Side-chain requirements for a minibinder against ribosomal protein bL21

A binder at this site must cover aromatic and aliphatic side chains on exposed β-strands while accommodating the positively charged arginines among them. The target is large ribosomal subunit protein bL21 from the PVC group, and the binder is a helical protein of 77 residues. All structures and binding effects are predicted, not measured, and may be mistaken.

Target sequence: METYAIVTAGGRQFRVTTGMVLDVDRLAEKPGKKVTLGPVLAGRGKGGFEVGRPELKGAKVMAEVVGPVRGKKVISYKFKRRKGYHRKIGHRQDLTRLKITEIKLNGA

Starting binder sequence: ENVKEIFEAIIELLKEASNPDDKLATITLLIDFLKEVRDQDDEFTKEEIKEYIEIIYNLLEKTGNPELAKFFLELIQ

Predicted structure:
Amino acid sequence: METYAIVTAGGRQFRVTTGMVLDVDRLAEKPGKKVTLGPVLAGRGKGGFEVGRPELKGAKVMAEVVGPVRGKKVISYKFKRRKGYHRKIGHRQDLTRLKITEIKLNGA
Amino acid sequence: ENVKEIFEAIIELLKEASNPDDKLATITLLIDFLKEVRDQDDEFTKEEIKEYIEIIYNLLEKTGNPELAKFFLELIQ
């Protein structure tokens, strides 16, 4: 099974496969709702490679909202070496956890 | 031809990614593509694959991603 796609979600690009879980920037949809991620930029399916210019029109990556999660801090784990770290200024990245339910590419 | 079109499109995707992690996704696709081309069409593509590899390497260094450039070279071998 080698079907995957590169999809844009929340300004980021993700390489995804069906059944994969990923965390993207906050979406308005509630848990259990279906969403279409996009744009899809590229994919590899049974029919070969498909690459968009700039996006792969007709391709869809479908996901289901699992729920809200707290984001991983971008701060380097080097701060774990420092005692008395207190410069944490409200950097709660609100993320939405998604489960990829379907990757639909143009080729077979 | 079709190989060149796909290569150019992947290069454009690589340029548009601003984050090293995002570039990594595109690099993985690029490696898969180049290996598949190399396996299917040895005669013509050997010289072109070398050119493509150089283009990718130079692009990654030029955009401040020397570690990704080294990673790419290690994997494409």
């Amino acid at each position: 099974m080698e079907t995957y796609a590169i999809v844009t979600a929340g300004g980021r690009q993700f390489r995804v496969t069906t059944g994969m879980v990923l965390d993207v920037d906050r979406l308005a949809e509630k848990p259990g709702k279906k969403v279409t991620l996009g744009p899809v930029l590229a994919g590899r399916g049974k029919g070969g490679f498909e690459v968009g210019r700039p996006e792969l029109k007709g391709a869809k990556v479908m996901a289901e909202v699992v729920g809200p999660v707290r984001g991983k801090k971008v701060i380097s784990y080097k701060f774990k070496r420092r005692k008395g770290y207190h410069r944490k200024i409200g950097h709660r990245q609100d993320l939405t956890r998604l489960k990829i339910t379907e990757i639909k590419l143009n080729g077979a | 031809e079709n190989v060149k079109e796909i290569f150019e499109a992947i290069i454009e995707l690589l340029k548009e990614a601003s984050n090293p992690d995002d570039k990594l996704a595109t690099i993985t696709l690029l490696i898969d593509f180049l290996k598949e081309v190399r396996d299917q069409d040895d005669e013509f593509t050997k010289e072109e694959i070398k050119e493509y590899i150089e283009i990718i390497y130079n692009l990654l260094e030029k955009t401040g991603n020397p570690e990704l450039a080294k990673f790419f070279l290690e994997l494409i071998q």

Initially, A9, I10 and L13 of binder helix 1 rest on target V51, while L29, D32, F33 and E36 of helix 2 surround target F49. Binder D22, D32 and E36 form salt bridges with target R12, R15 and R44, respectively. Each variant is compared with the parent sequence, meaning the best design so far. Residues belong to the binder unless marked as the target's.

(1) Should the binder carry L29F/F33D, its predicted affinity will fall sharply. In helix 2, L29 contacts target Y4, I6 and F49, and F33 also meets target F49. The variant cannot be placed reliably on the target. A carboxylate beside that aromatic ring is a plausible cause, although the two mutations are not separated here.

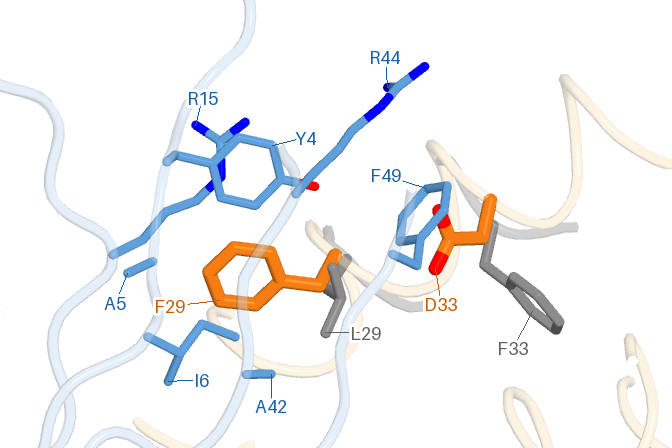
L29F/F33D overlaid on the parent pose near target Y4, I6 and F49, with old side chains gray, new ones orange and target residues blue. These views use one predicted model apiece and draw its polar contacts as dashes; the description keeps to bonds found in a majority of the models.

(2) The predicted verdict on I10M/N19R is greatly improved binding. In helix 1, I10 reaches only target V51, whereas the longer, flexible M10 also reaches target F49. Loop residue R19 lies against target R12 despite their like charges, and A25 gains contact with target I6. Wider nonpolar coverage may explain the gain. Both mutations enter the parent sequence.

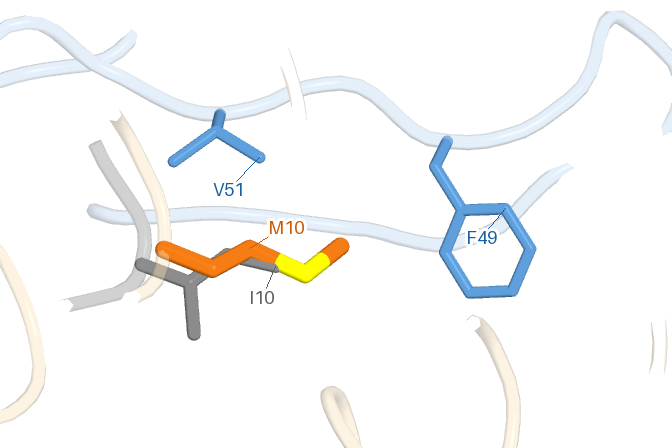
I10M beside target F49 and V51.

(3) As for T26E/T28F, the binder is expected to hold the target far more loosely. In helix 2, T26 grazes target I6 and Q13, and T28 rests on target R15. No dependable pose emerges, so a poorly accommodated charge or ring is only a conjecture.

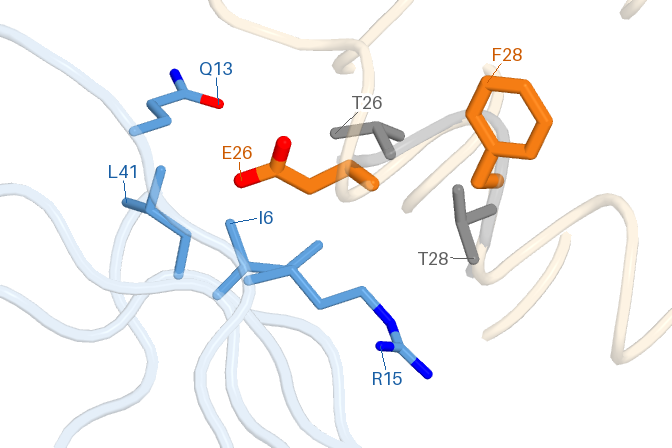
T26E/T28F overlaid on the parent pose near target I6, Q13 and R15.

(4) Computed for M10W/L13Y: much weaker binding. M10 lies on target F49 and V51, and L13 on target L41. The variant has no well-defined placement, perhaps because these helix 1 positions lack room for two large rings.

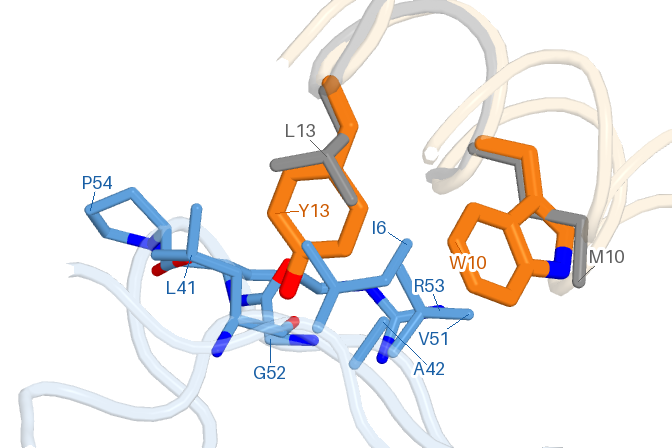
M10W/L13Y overlaid on the parent pose near target L41, V51 and P54.

(5) Should the binder carry E16R/I31V, its predicted affinity will rise. E16 in helix 1 has no stable partner, but R16 lies against target P54, probably extending the covered surface with its long side chain. Position 31 in helix 2 makes no lasting contact before or after, though an indirect contribution is possible. Both mutations are carried forward.

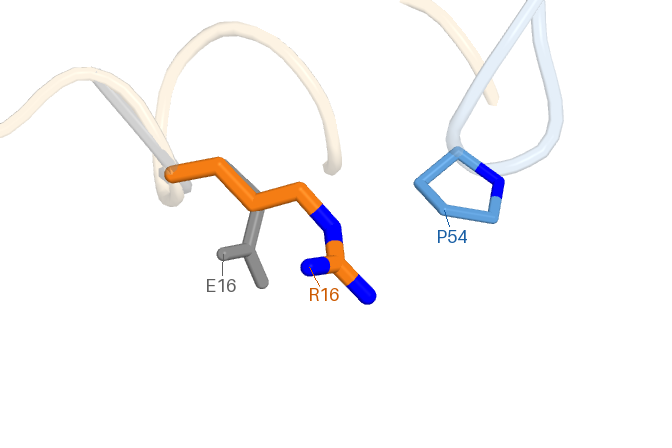
E16R beside target P54.

(6) The modelled verdict on E1M/A17I/F33R is greatly reduced binding. At the N-terminus, M1 still touches target R53 but cannot keep E1's salt bridge. R33 sets a charge against target F49 in place of a ring, and loop position 17 still only grazes target Q13. The binder shifts, separating A9 from target R53, M10 from target F49 and D21 from target R12.

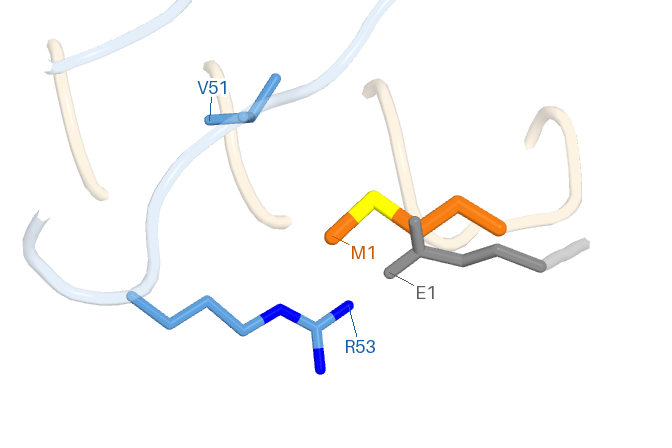
E1M near target V51 and R53.

(7) With A25I/T26H, the binder is predicted to bind more tightly. In helix 2, A25 touches only target I6, while I25 adds target Q13 and F14. H26 turns a glancing approach into contact with target I6 and a hydrogen bond to target Q13. T28 now hydrogen-bonds to target R15, and L13 reaches target P54. These gains apparently outweigh the loss of R19 and D22 contacts with target R12, and the variant becomes the parent sequence.

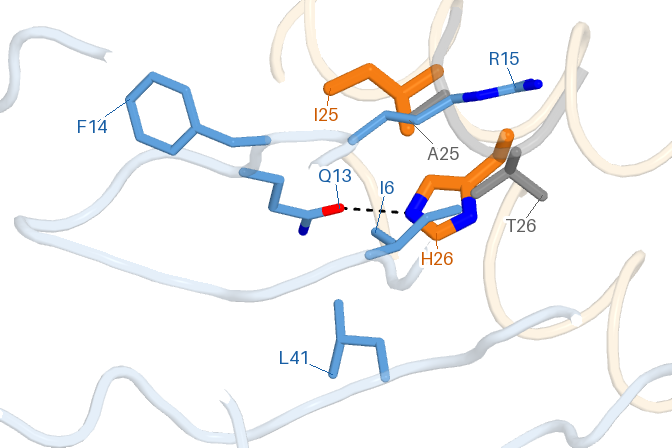
A25I/T26H beside target I6, Q13 and F14.

(8) Computed for D32F/L68F: weaker binding. D32 hydrogen-bonds to target Y4, pairs with target R15 and touches target F49, whereas F32 merely leans on that arginine. T28 also loses its hydrogen bond. Position 68 in helix 4 has no stable target contact, so the lost polar bonds are the likelier cause.

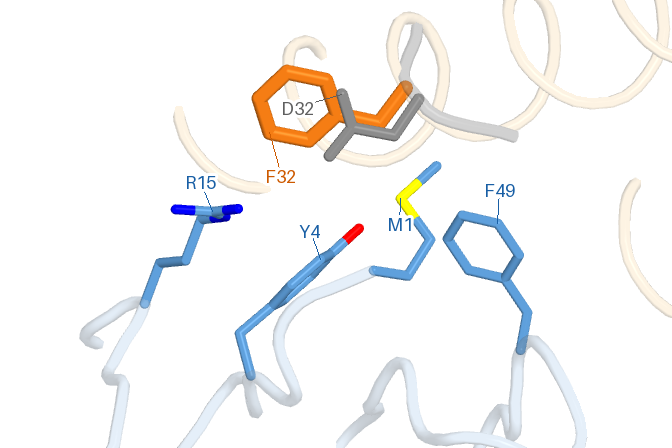
D32F near target Y4, R15 and F49.

(9) Should the binder carry E5L/A9K, its predicted affinity will drop steeply. In helix 1, E5 brushes target R53, and A9 sits against target V51 and R53. No reliable complex is obtained. Removing an acid and adding a long cation near an arginine could cause both repulsion and crowding.

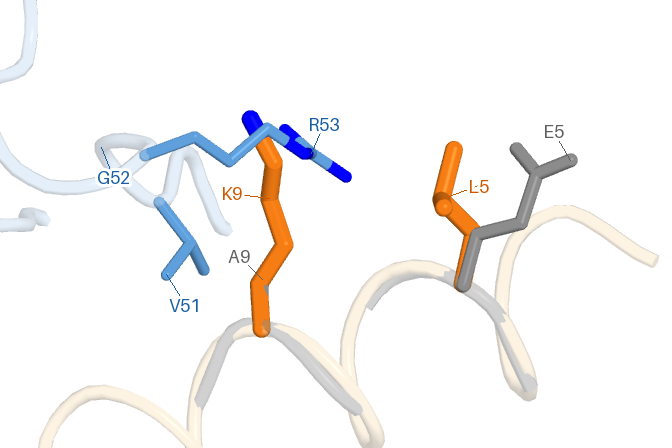
E5L/A9K overlaid on the parent pose near target V51 and R53.

(10) The predicted verdict on I27V/L29F/E36T is improved binding. F29 keeps leucine's contacts with target Y4, I6 and F49 and adds target A42, G43 and V51. T36 replaces a salt bridge to target R44 with a hydrogen bond, while position 27 stays out of the interface. D32 settles against target Y4 and R44 but loses its bridge to target R15. All three helix 2 mutations are retained, and the presence of L29F here suggests that F33D was the liability in variant 1.

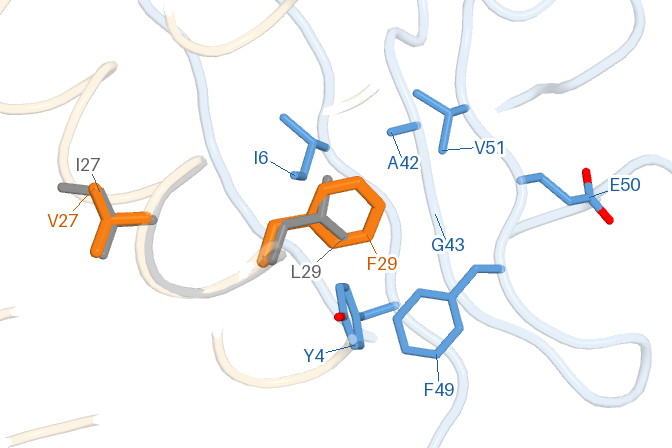
I27V/L29F with target Y4, I6, A42, G43, F49 and V51.

(11) As for A9V/D22N, looser binding is expected. Both positions keep their partners, including the hydrogen bond from residue 22 to the backbone of target Q13. However, L13 loses target L41 and V51, and I25 exchanges target Q13 for target R15. The branched valine may lift helix 1, although the lost negative charge could also matter.

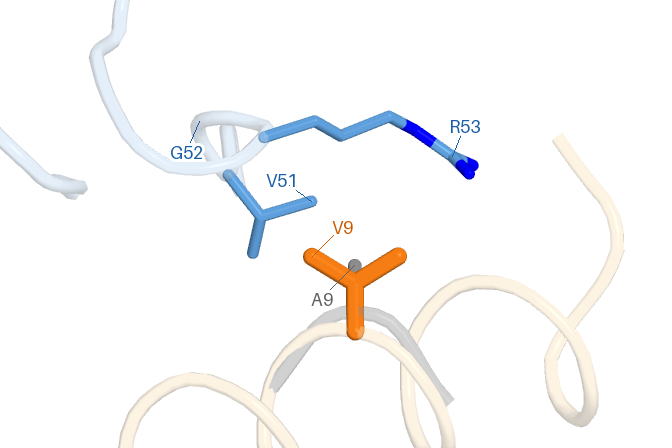
A9V beside target V51, G52 and R53.

(12) Computed for E5Y/A17V/F33L: much weaker binding. Y5 gains contact with target R53, V17 remains marginal, and L33 still meets target F49. Despite some new contacts elsewhere, M10 loses target F49, and D22 loses its hydrogen bond to target Q13. Leucine may support the aromatic cluster less well than phenylalanine, but its effect is not isolated.

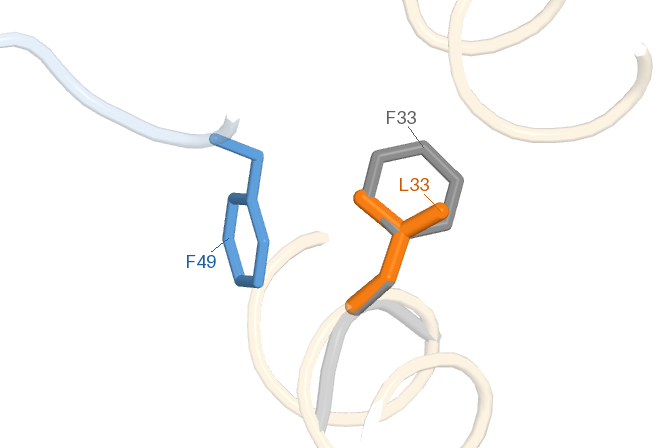
F33L beside target F49.

(13) Should the binder carry K15R/E61R, its predicted affinity will hold about steady. These positions, in helices 1 and 3, make no lasting target contact with either old or new side chains. The parent sequence is kept.

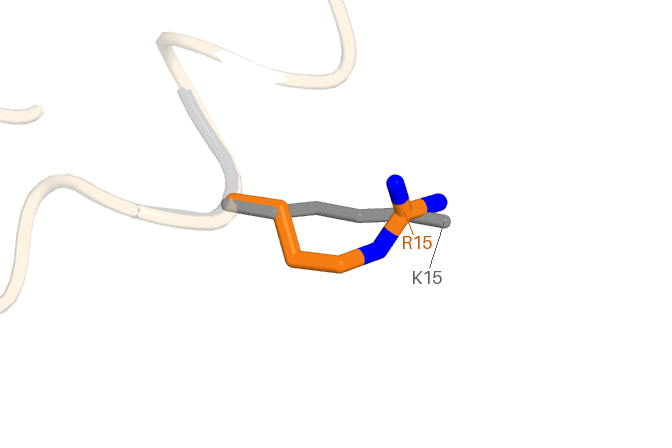
Binder mutation K15R, with no target residue near enough to draw.

(14) The modelled verdict on H26F/D32E is greatly reduced binding. F26 touches target I6 and Q13 but cannot supply histidine's hydrogen bond. E32 keeps the bond to target Y4 and pairs with target R15 instead of target R44. D22 regains target R12, but the D22 and T28 hydrogen bonds disappear, and I25 leaves target F14. A disrupted polar network along helix 2 may be responsible.

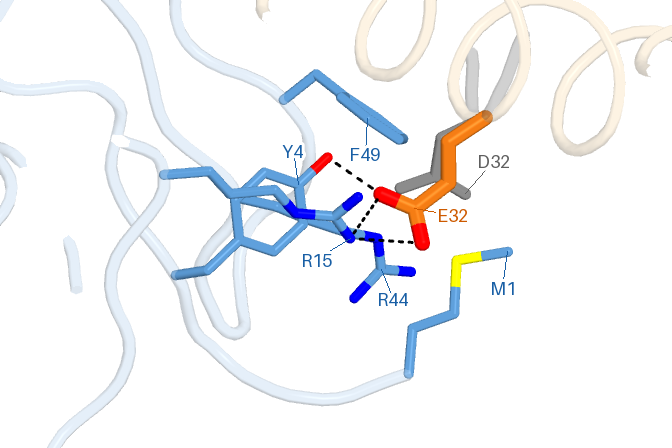
D32E near target Y4, R15, R44 and F49.

(15) With I6L/K62D, the binder is predicted to bind much like the parent sequence. In helix 1, L6 firms up a faint contact with target V51, and E1 gains a salt bridge to target R53. Position 62 in helix 3 has no stable partner. The added contacts bring no evident benefit, and neither mutation is kept.

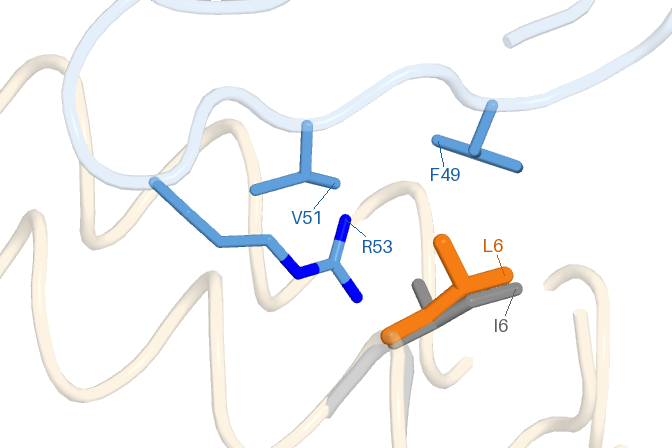
Binder mutation I6L near target F49, V51 and R53.

(16) Computed for D39A/K62D: essentially unaltered binding. Neither position 39 in helix 2 nor position 62 engages the target before or after, which probably explains the tolerance of these charge changes. The parent sequence stands.

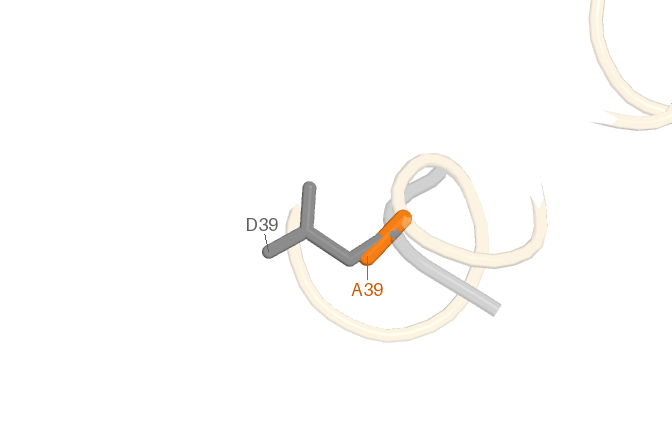
D39A, with no target residue near enough to draw.

(17) Should the binder carry D22E/D32E, its predicted affinity will stay about level. E22 preserves the backbone hydrogen bond to target Q13. E32 keeps target Y4 and bridges both target R15 and R44, while I25 loses target Q13 and T28 its hydrogen bond. The mutations are not adopted, but their tolerance points toward H26F as the larger problem in variant 14.

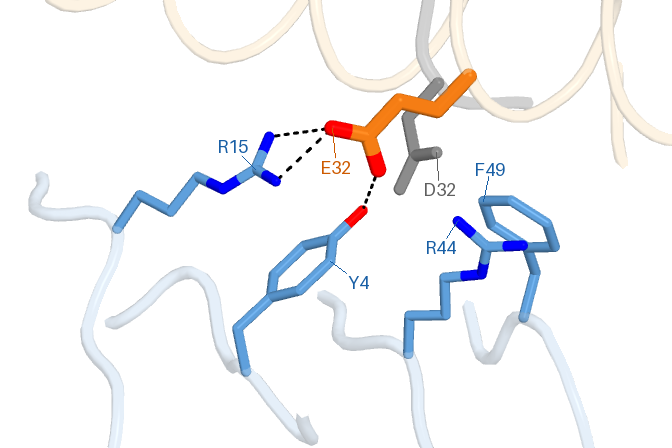
D32E among target Y4, R15, R44 and F49.

(18) The predicted verdict on I6W/D32M is severely reduced binding. Binder I6 only skims target V51, whereas D32 bonds to target Y4 and R44. The variant yields no trustworthy pose. Methionine cannot replace the carboxylate's interactions, and tryptophan may be too bulky.

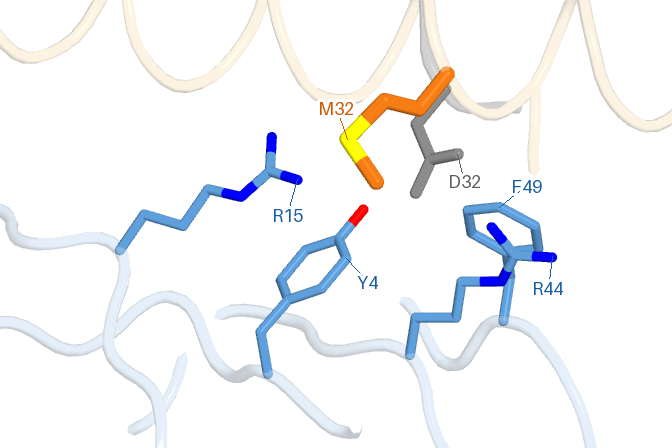
D32M overlaid on the parent pose near target Y4, R44 and F49.

(19) As for I6S/A9G/F33S, far looser binding is expected. S6 remains peripheral, G9 loses target R53 and scarcely reaches target V51, and S33 offers target F49 a small polar group in place of a ring. L13 also leaves target P54, and D32 no longer nestles against target R44 and F49. Lost nonpolar surface is the likely explanation.

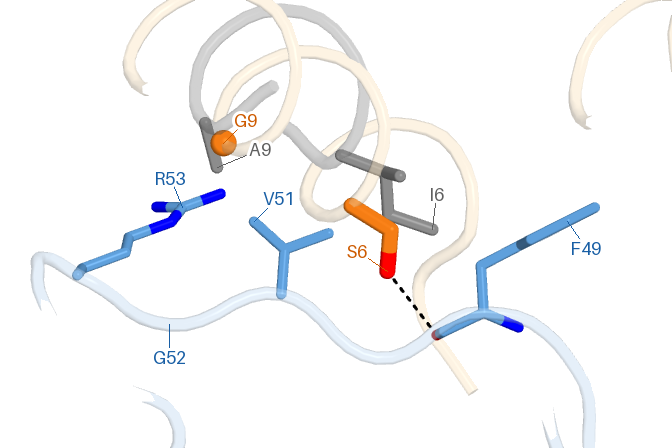
I6S/A9G near target F49, V51 and R53.

The best design overall is variant 10, which carries I10M/E16R/N19R/A25I/T26H/I27V/L29F/I31V/E36T. Its interface is modelled with confidence, and it is predicted to bind far better than the starting design.

Final binder sequence: ENVKEIFEAMIELLKRASRPDDKLIHVTFLVDFLKTVRDQDDEFTKEEIKEYIEIIYNLLEKTGNPELAKFFLELIQ

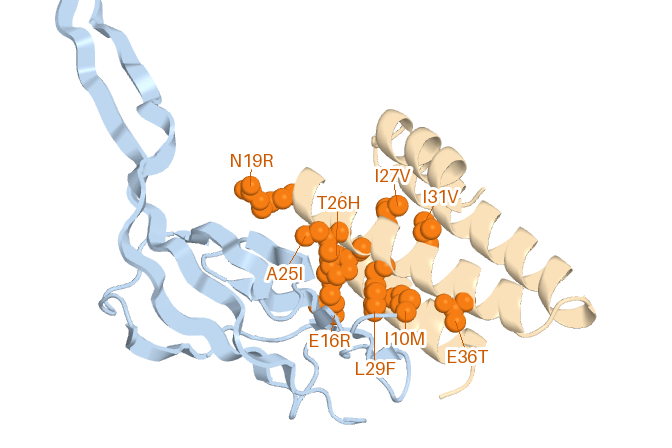
The final complex, with the target pale blue, the binder pale orange and side chains that differ from the start as orange spheres.

The predictions favor a closely fitted nonpolar surface over target Y4, I6, F49 and V51. It comprises phenylalanines at binder positions 29 and 33, aliphatic residues at 13 and 25, a flexible methionine at 10 and a small alanine at 9. Around it, they favor polar partners: an acid at 32 for target Y4 and R44, an acid at 22 and histidine at 26 for target Q13, and threonines at 28 and 36 for target R15 and R44. Arginines at 16 and 19 are accommodated at the edge. Because mutations were made in groups, these individual preferences are inferences.

The predictions disfavor replacing F33, putting a nonpolar residue at 32, removing the hydrogen bond at 26, enlarging or shrinking A9, and placing large rings at both 10 and 13. Charge changes away from the interface appear to matter little.